Designing a minibinder against a DUF4178 domain-containing protein

The target is a DUF4178 domain-containing protein from Pseudomonadota.

Target sequence: MQTEILDYDDFIKIYYRNADDVTCRILVLDKDNNIIQDELSEYNSDGKHIADVVFAPDHLTIIGMRQYTENGFEDYRKVNDKLILTQSQKTEWIEVDKKAKTSFYDTNGDLVYYDIFEKDDDCGMVIMGSFDKNDIQFFWDNSPNEVKLLQSYSDY

Starting binder, 64 residues: MKRYLVFHMTPVVFDGEHYIAVKGKPLDDDDDGNVGLLYPEDDEFPFRLIKNEDGEYILEEIEE

Every structure and outcome here comes from computation, so better and worse refer to predictions and never to measured affinities.

1. P11L/L37P/L38M is a large predicted regression from the reference, our best design so far, which for now is the starting binder. In that design, P11 rests against the target's R66 and F73, L38 meets its F117 and M125, and L37 only grazes its I127. The variant cannot be placed reliably, so we have no new contacts to read. Proline may disrupt the binder's third strand, but any of these changes could be responsible.

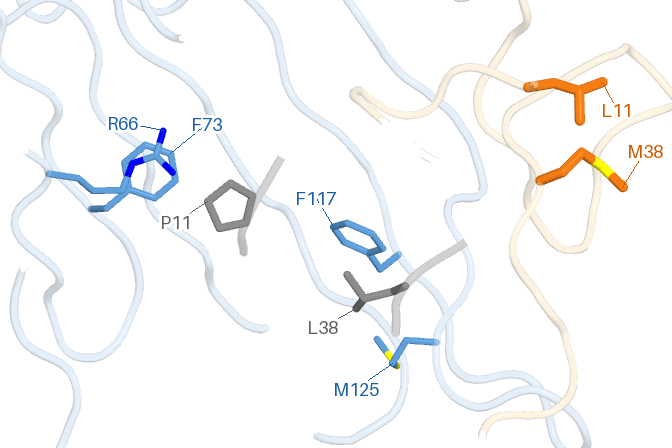
P11L and L38M overlaid on the earlier design's pose near target R66, F73, F117 and M125, with old side chains gray, new ones orange and target residues blue. Here and below, any dashes link polar atoms that lie close in one sampled model; the discussion ignores those that don't recur across predictions.

2. For A21H/G36F/L38I, the predicted effect on binding is strongly unfavorable. Again, the model finds no trustworthy placement. In the reference, A21 lies at the edge of the target's I127, and G36 forms a backbone hydrogen bond with that same residue. Two larger side chains might crowd this spot, though we cannot separate that possibility from the reshaping of L38.

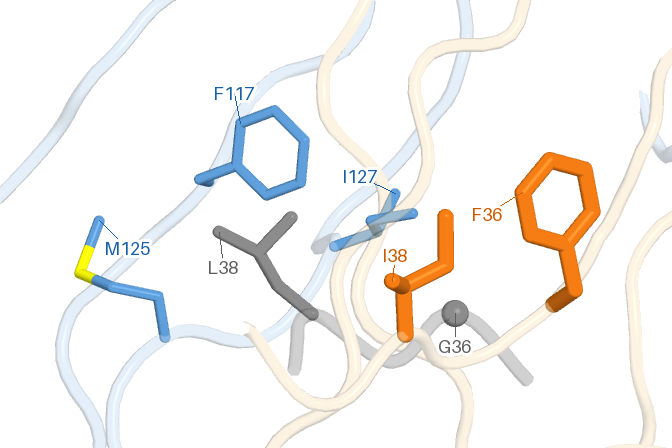
L38I and G36F overlaid on the earlier design's pose, with target F117, M125 and I127.

3. With F7Y, the binder is predicted to rank above the reference. This position in the first strand lies against the target's W140 and D141 with either ring, and the added hydroxyl may suit a partly polar neighborhood. Elsewhere, binder P11 gains contact with target Y68, while binder V13 loses its backbone bonds to target G72 and Q89. The contacts offer no clear explanation, but the gain belongs to this single change, and we carry it forward.

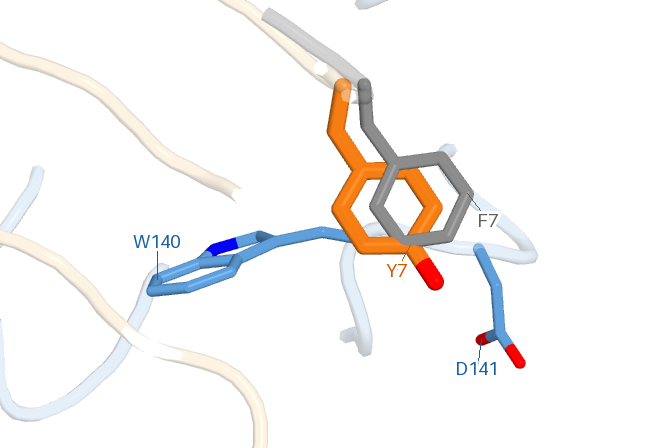
F7Y beside target W140 and D141.

4. As a variant of the reference, Y7L/H8N/D15E is predicted to bind more weakly. Leucine still reaches the target's W140 and D141, and N8 keeps a hydrogen bond to its Q151. In the binder's loop, the longer E15 adds a hydrogen bond to target W93 and a backbone bond to target E70. Losing the aromatic ring at position 7 may outweigh these additions, and we keep the reference.

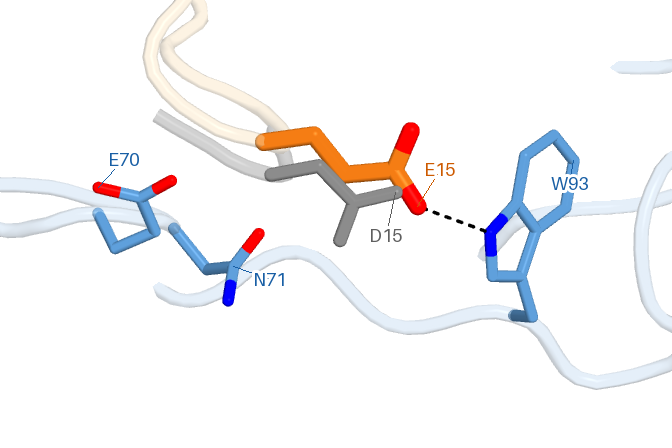
D15E with target E70, N71 and W93.

5. V12I/V13I/L49K comes out as a predicted step back from the reference. In the first strand, I12 reaches the target's T102 and F117, which valine only brushed, and I13 trades contact with target N71 for backbone bonds to G72 and Q89. K49 settles against target Y8. Meanwhile, binder P11 loses target Y68, and binder H18 loses a hydrogen bond to the backbone of target H49. Added bulk may cost contacts elsewhere even as it makes its own.

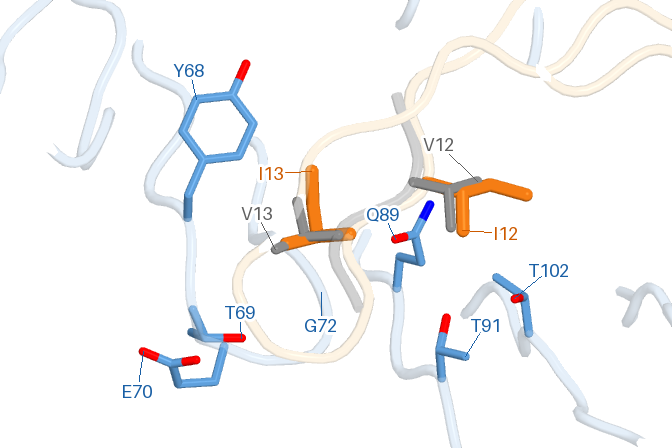
V13I and V12I among target Y68, T69, E70, G72, Q89, T91 and T102.

6. For D15E/N34Q/L37M, the computed effect on binding is favorable. E15 again reaches the target's W93, where a carboxylate can accept a hydrogen bond from the indole. Q34 keeps the contact with target W140 and adds hydrogen bonds to its backbone and to D141. M37 lies against target M125 and V126, while its neighbor L38 gains a backbone bond to M125. Extra reach plausibly helps at each site, but the credit is shared, and all three changes enter the reference.

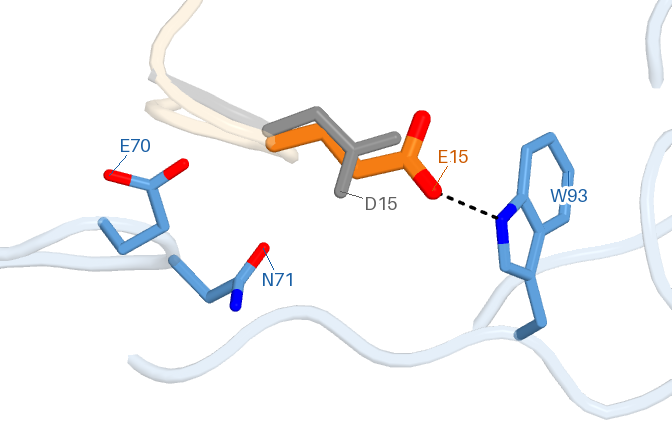
D15E alongside target E70, N71 and W93.

7. With H8N/P11Q/E53S, the binder likely ranks below the reference in predicted binding. Q11 gives up proline's packing against the target's R66 and F73, and instead hydrogen bonds to R66 and Y68. N8 moves from target Q151 to W140, while loop position 53 has no lasting contact before or after. The lost Q151 bond could matter, but the contacts do not settle why this combination falls behind.

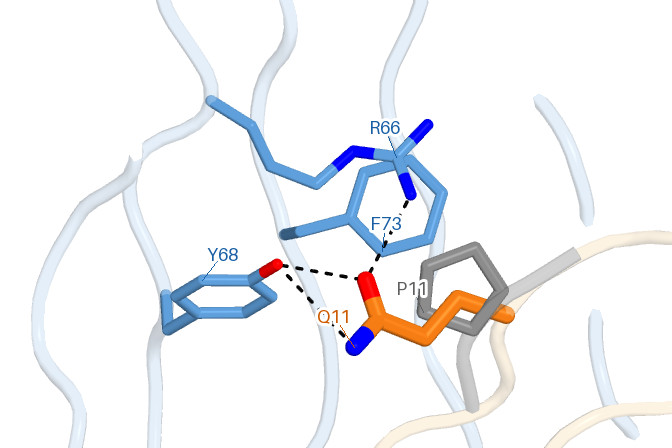
P11Q with target R66, Y68 and F73.

8. As a variant of the reference, E15D/V22A/M37L is a weaker binder in the model. The shorter D15 keeps its backbone bonds but no longer reaches the target's W93. L37 loses target M125 and V126, and binder L38 loses its backbone bond to M125. Position 22 stays marginal. Undoing two of the changes we adopted removes their contacts, which suggests that at least one of them is useful.

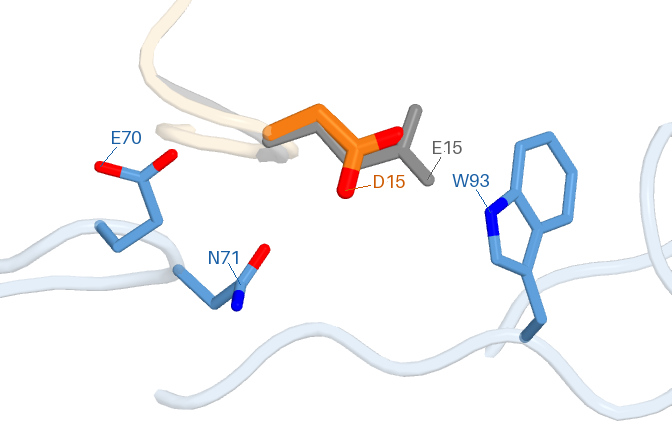
E15D near target E70, N71 and W93.

9. H8N alone brings essentially no predicted change from the reference. Asparagine both touches and hydrogen bonds to the target's Q151, just as histidine does. Either polar side chain seems adequate here, so this change by itself is unlikely to explain the setbacks in variants 4 and 7. The reference keeps H8.

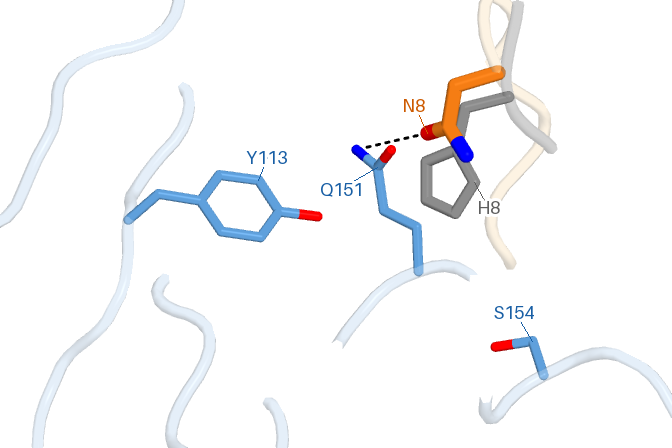
H8N with target Y113, Q151 and S154.

10. For H8N/P11Q/E17K, the predicted effect on binding is favorable, and we adopt all three changes. Q11 again hydrogen bonds to the target's R66 and Y68, and N8 touches its Q151 without a hydrogen bond. Now compare variant 7, which differs only in carrying E53S in place of E17K. Neither position holds a steady contact with the target, yet the outcomes are opposite. Lysine may complement this acidic target at longer range, but that is an inference, and Q11's bonds alone cannot explain the gain.

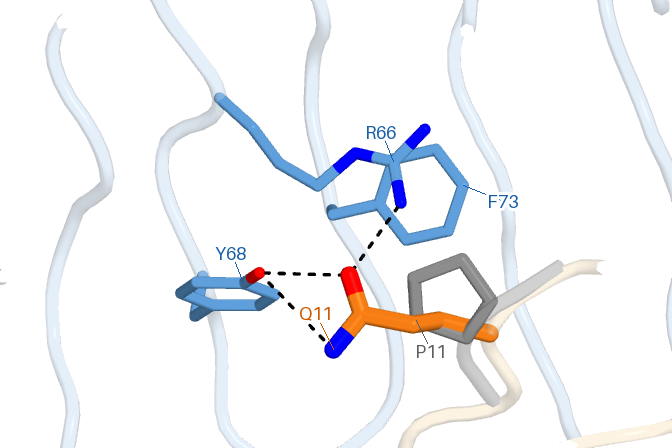
P11Q beside target R66, Y68 and F73.

11. With K23R/Q34F/L38K, the binder is predicted to rank far below the reference. R23, in the second strand, keeps the salt bridge to the target's D115 and gains Y113, but loses I127. F34 exchanges glutamine's hydrogen bonds for nonpolar contact with target I127, F139 and W140. K38 brings a charge to target F117 and M125 and also loses I127. Placing that charge on a hydrophobic patch may be costly, as may the missing hydrogen bonds.

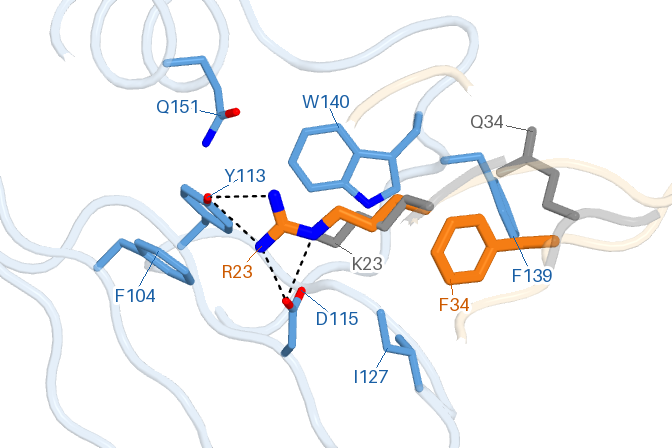
K23R and Q34F among target F104, Y113, D115, I127, F139, W140 and Q151.

12. As a variant of the reference, G36R is predicted to bind much more weakly. Here we can assign the loss to one position. Arginine presses against the target's I127, but glycine's backbone bond to that residue disappears, and binder Y19 loses contact with target M125. Having no side chain probably lets the third strand approach closely enough to pair, which would also fit the result with G36F in variant 2.

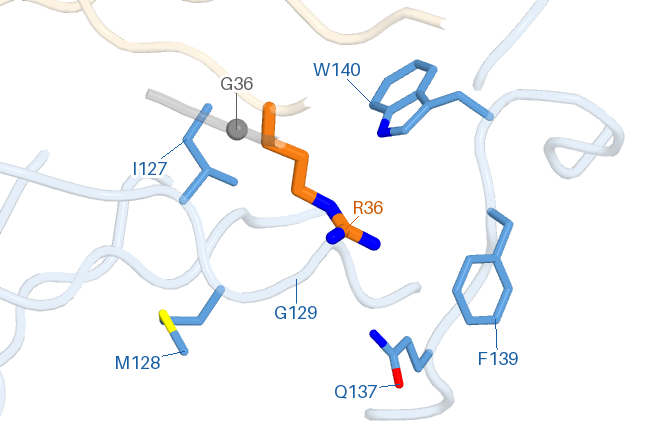
G36R with target I127, M128, G129, Q137, F139 and W140.

13. V13T/E15D/G36D is a predicted regression from the reference. T13 keeps its backbone bonds but loses the target's N71. D15 gives up target W93 and sits near the like charge of E70. D36, much like arginine, touches target I127 at the expense of the backbone bond. This strengthens the case for glycine, though all three changes could contribute.

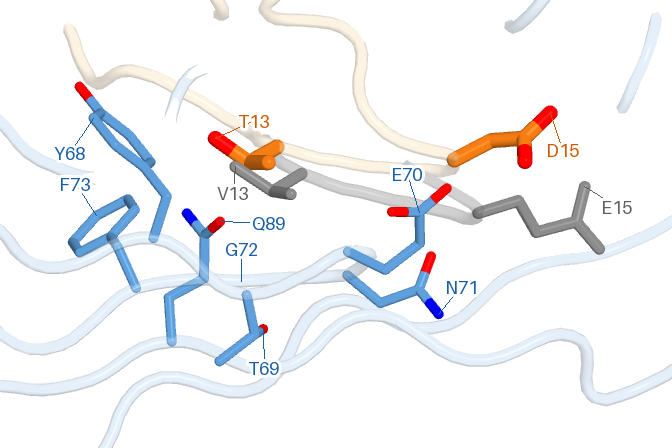
V13T and E15D with target Y68, T69, E70, N71, G72, F73 and Q89.

14. For K23P/V35A/L38I, the modelled effect on binding is strongly unfavorable. P23 still touches the target's I127 and W140, but cannot form the salt bridge to D115. I38 stays against target F117 and M125 while losing I127 and the backbone bond to M125. Position 35 is peripheral with either residue. The whole binder shifts on the target, perhaps because two anchors are disturbed together.

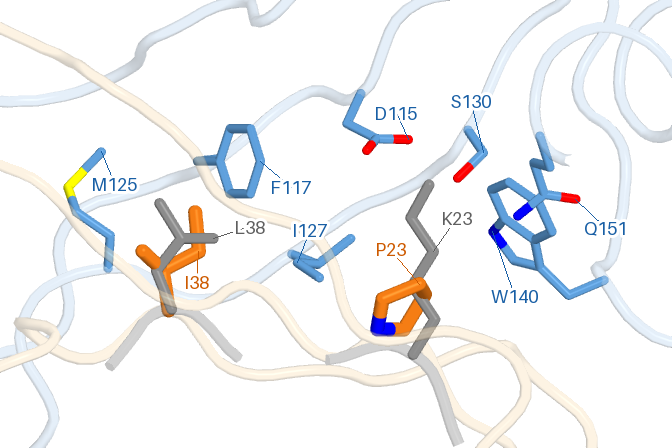
K23P and L38I among target D115, F117, M125, I127, S130, W140 and Q151.

15. With G16D/K23A/L49R, the binder is expected to rank far below the reference. D16 keeps the loop's backbone bond to the target's E70 and gains a salt bridge to K48, but also brings a negative charge close to E70. A23 loses target D115 and I127, and R49 finds no stable partner. The new salt bridge does not rescue the variant, and losing the old one is a plausible part of the cost.

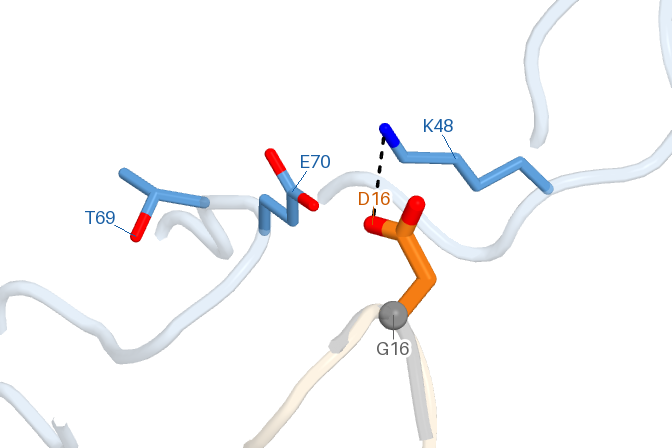
G16D with target K48, T69 and E70.

16. As a variant of the reference, G16H/Q34R/L49A is a weaker predicted binder. H16 retains the backbone bond and adds contact with the target's K48 and E70, while A49 gives up only a glancing contact with its Y8. R34 loses all of glutamine's interactions with target W140 and D141, despite a charge that might seem to suit the aspartate. That is the most visible loss, though it is not tested alone.

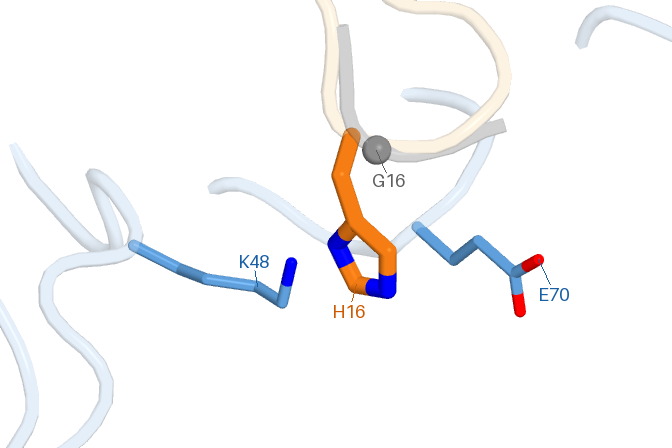
G16H beside target K48 and E70.

17. Y7F/Q34M/M37G is a large predicted regression from the reference. F7 keeps the target's W140 and D141 and gains a backbone bond to Q151, but it reverses a change that helped by itself. M34 touches W140 without glutamine's hydrogen bonds. G37 loses its hold on target V126, and binder L38 loses target I127. Glycine at this position may both remove packing and loosen the strand.

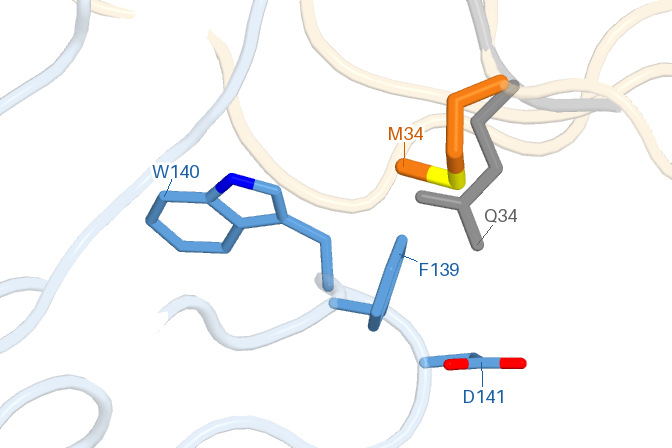
Q34M with target F139, W140 and D141.

The best design overall is variant 10, which carries F7Y/H8N/P11Q/D15E/E17K/N34Q/L37M. It is predicted to bind far better than the starting design, with a confidently modelled interface.

Final binder: MKRYLVYNMTQVVFEGKHYIAVKGKPLDDDDDGQVGMLYPEDDEFPFRLIKNEDGEYILEEIEE

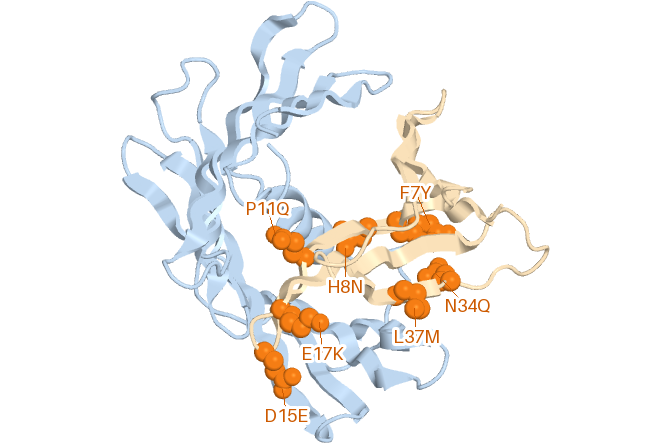
The final complex, with the target pale blue, the binder pale orange and side chains that differ from the start shown as orange spheres.

So what does this target want? Along the binder's first strand and the following loop, the predictions favor tyrosine at 7 against target W140 and D141, and histidine or asparagine at 8 beside target Q151. Binder V13, E15 and G16 make backbone bonds to the target's E70 to G72 segment, with glutamate long enough to reach target W93 as well. Glutamine at 11 can bond to target R66 and Y68, though it comes out ahead only in the company of E17K. Binder F14 lies against target T91 to W93, H18 meets target H49 and Y68, and K51 pairs with target D10, but these three positions are never varied.

Around the target's M125 to I127, the predictions favor a close-fitting third strand, with glycine at 36 followed by hydrophobic methionine and leucine at 37 and 38. Nearby, they favor lysine at 23 for the salt bridge to target D115, and glutamine at 34 for hydrogen bonds to target W140 and D141.

The clearest thing to avoid is a side chain at 36, above all arginine. Replacing K23 or L38 always accompanies a large predicted loss, and replacing Q34 or shortening E15 also goes with weaker predicted binding, although each is tested only alongside other changes. Across these variants, the predictions favor added reach that preserves the backbone bonds and polar anchors already in place.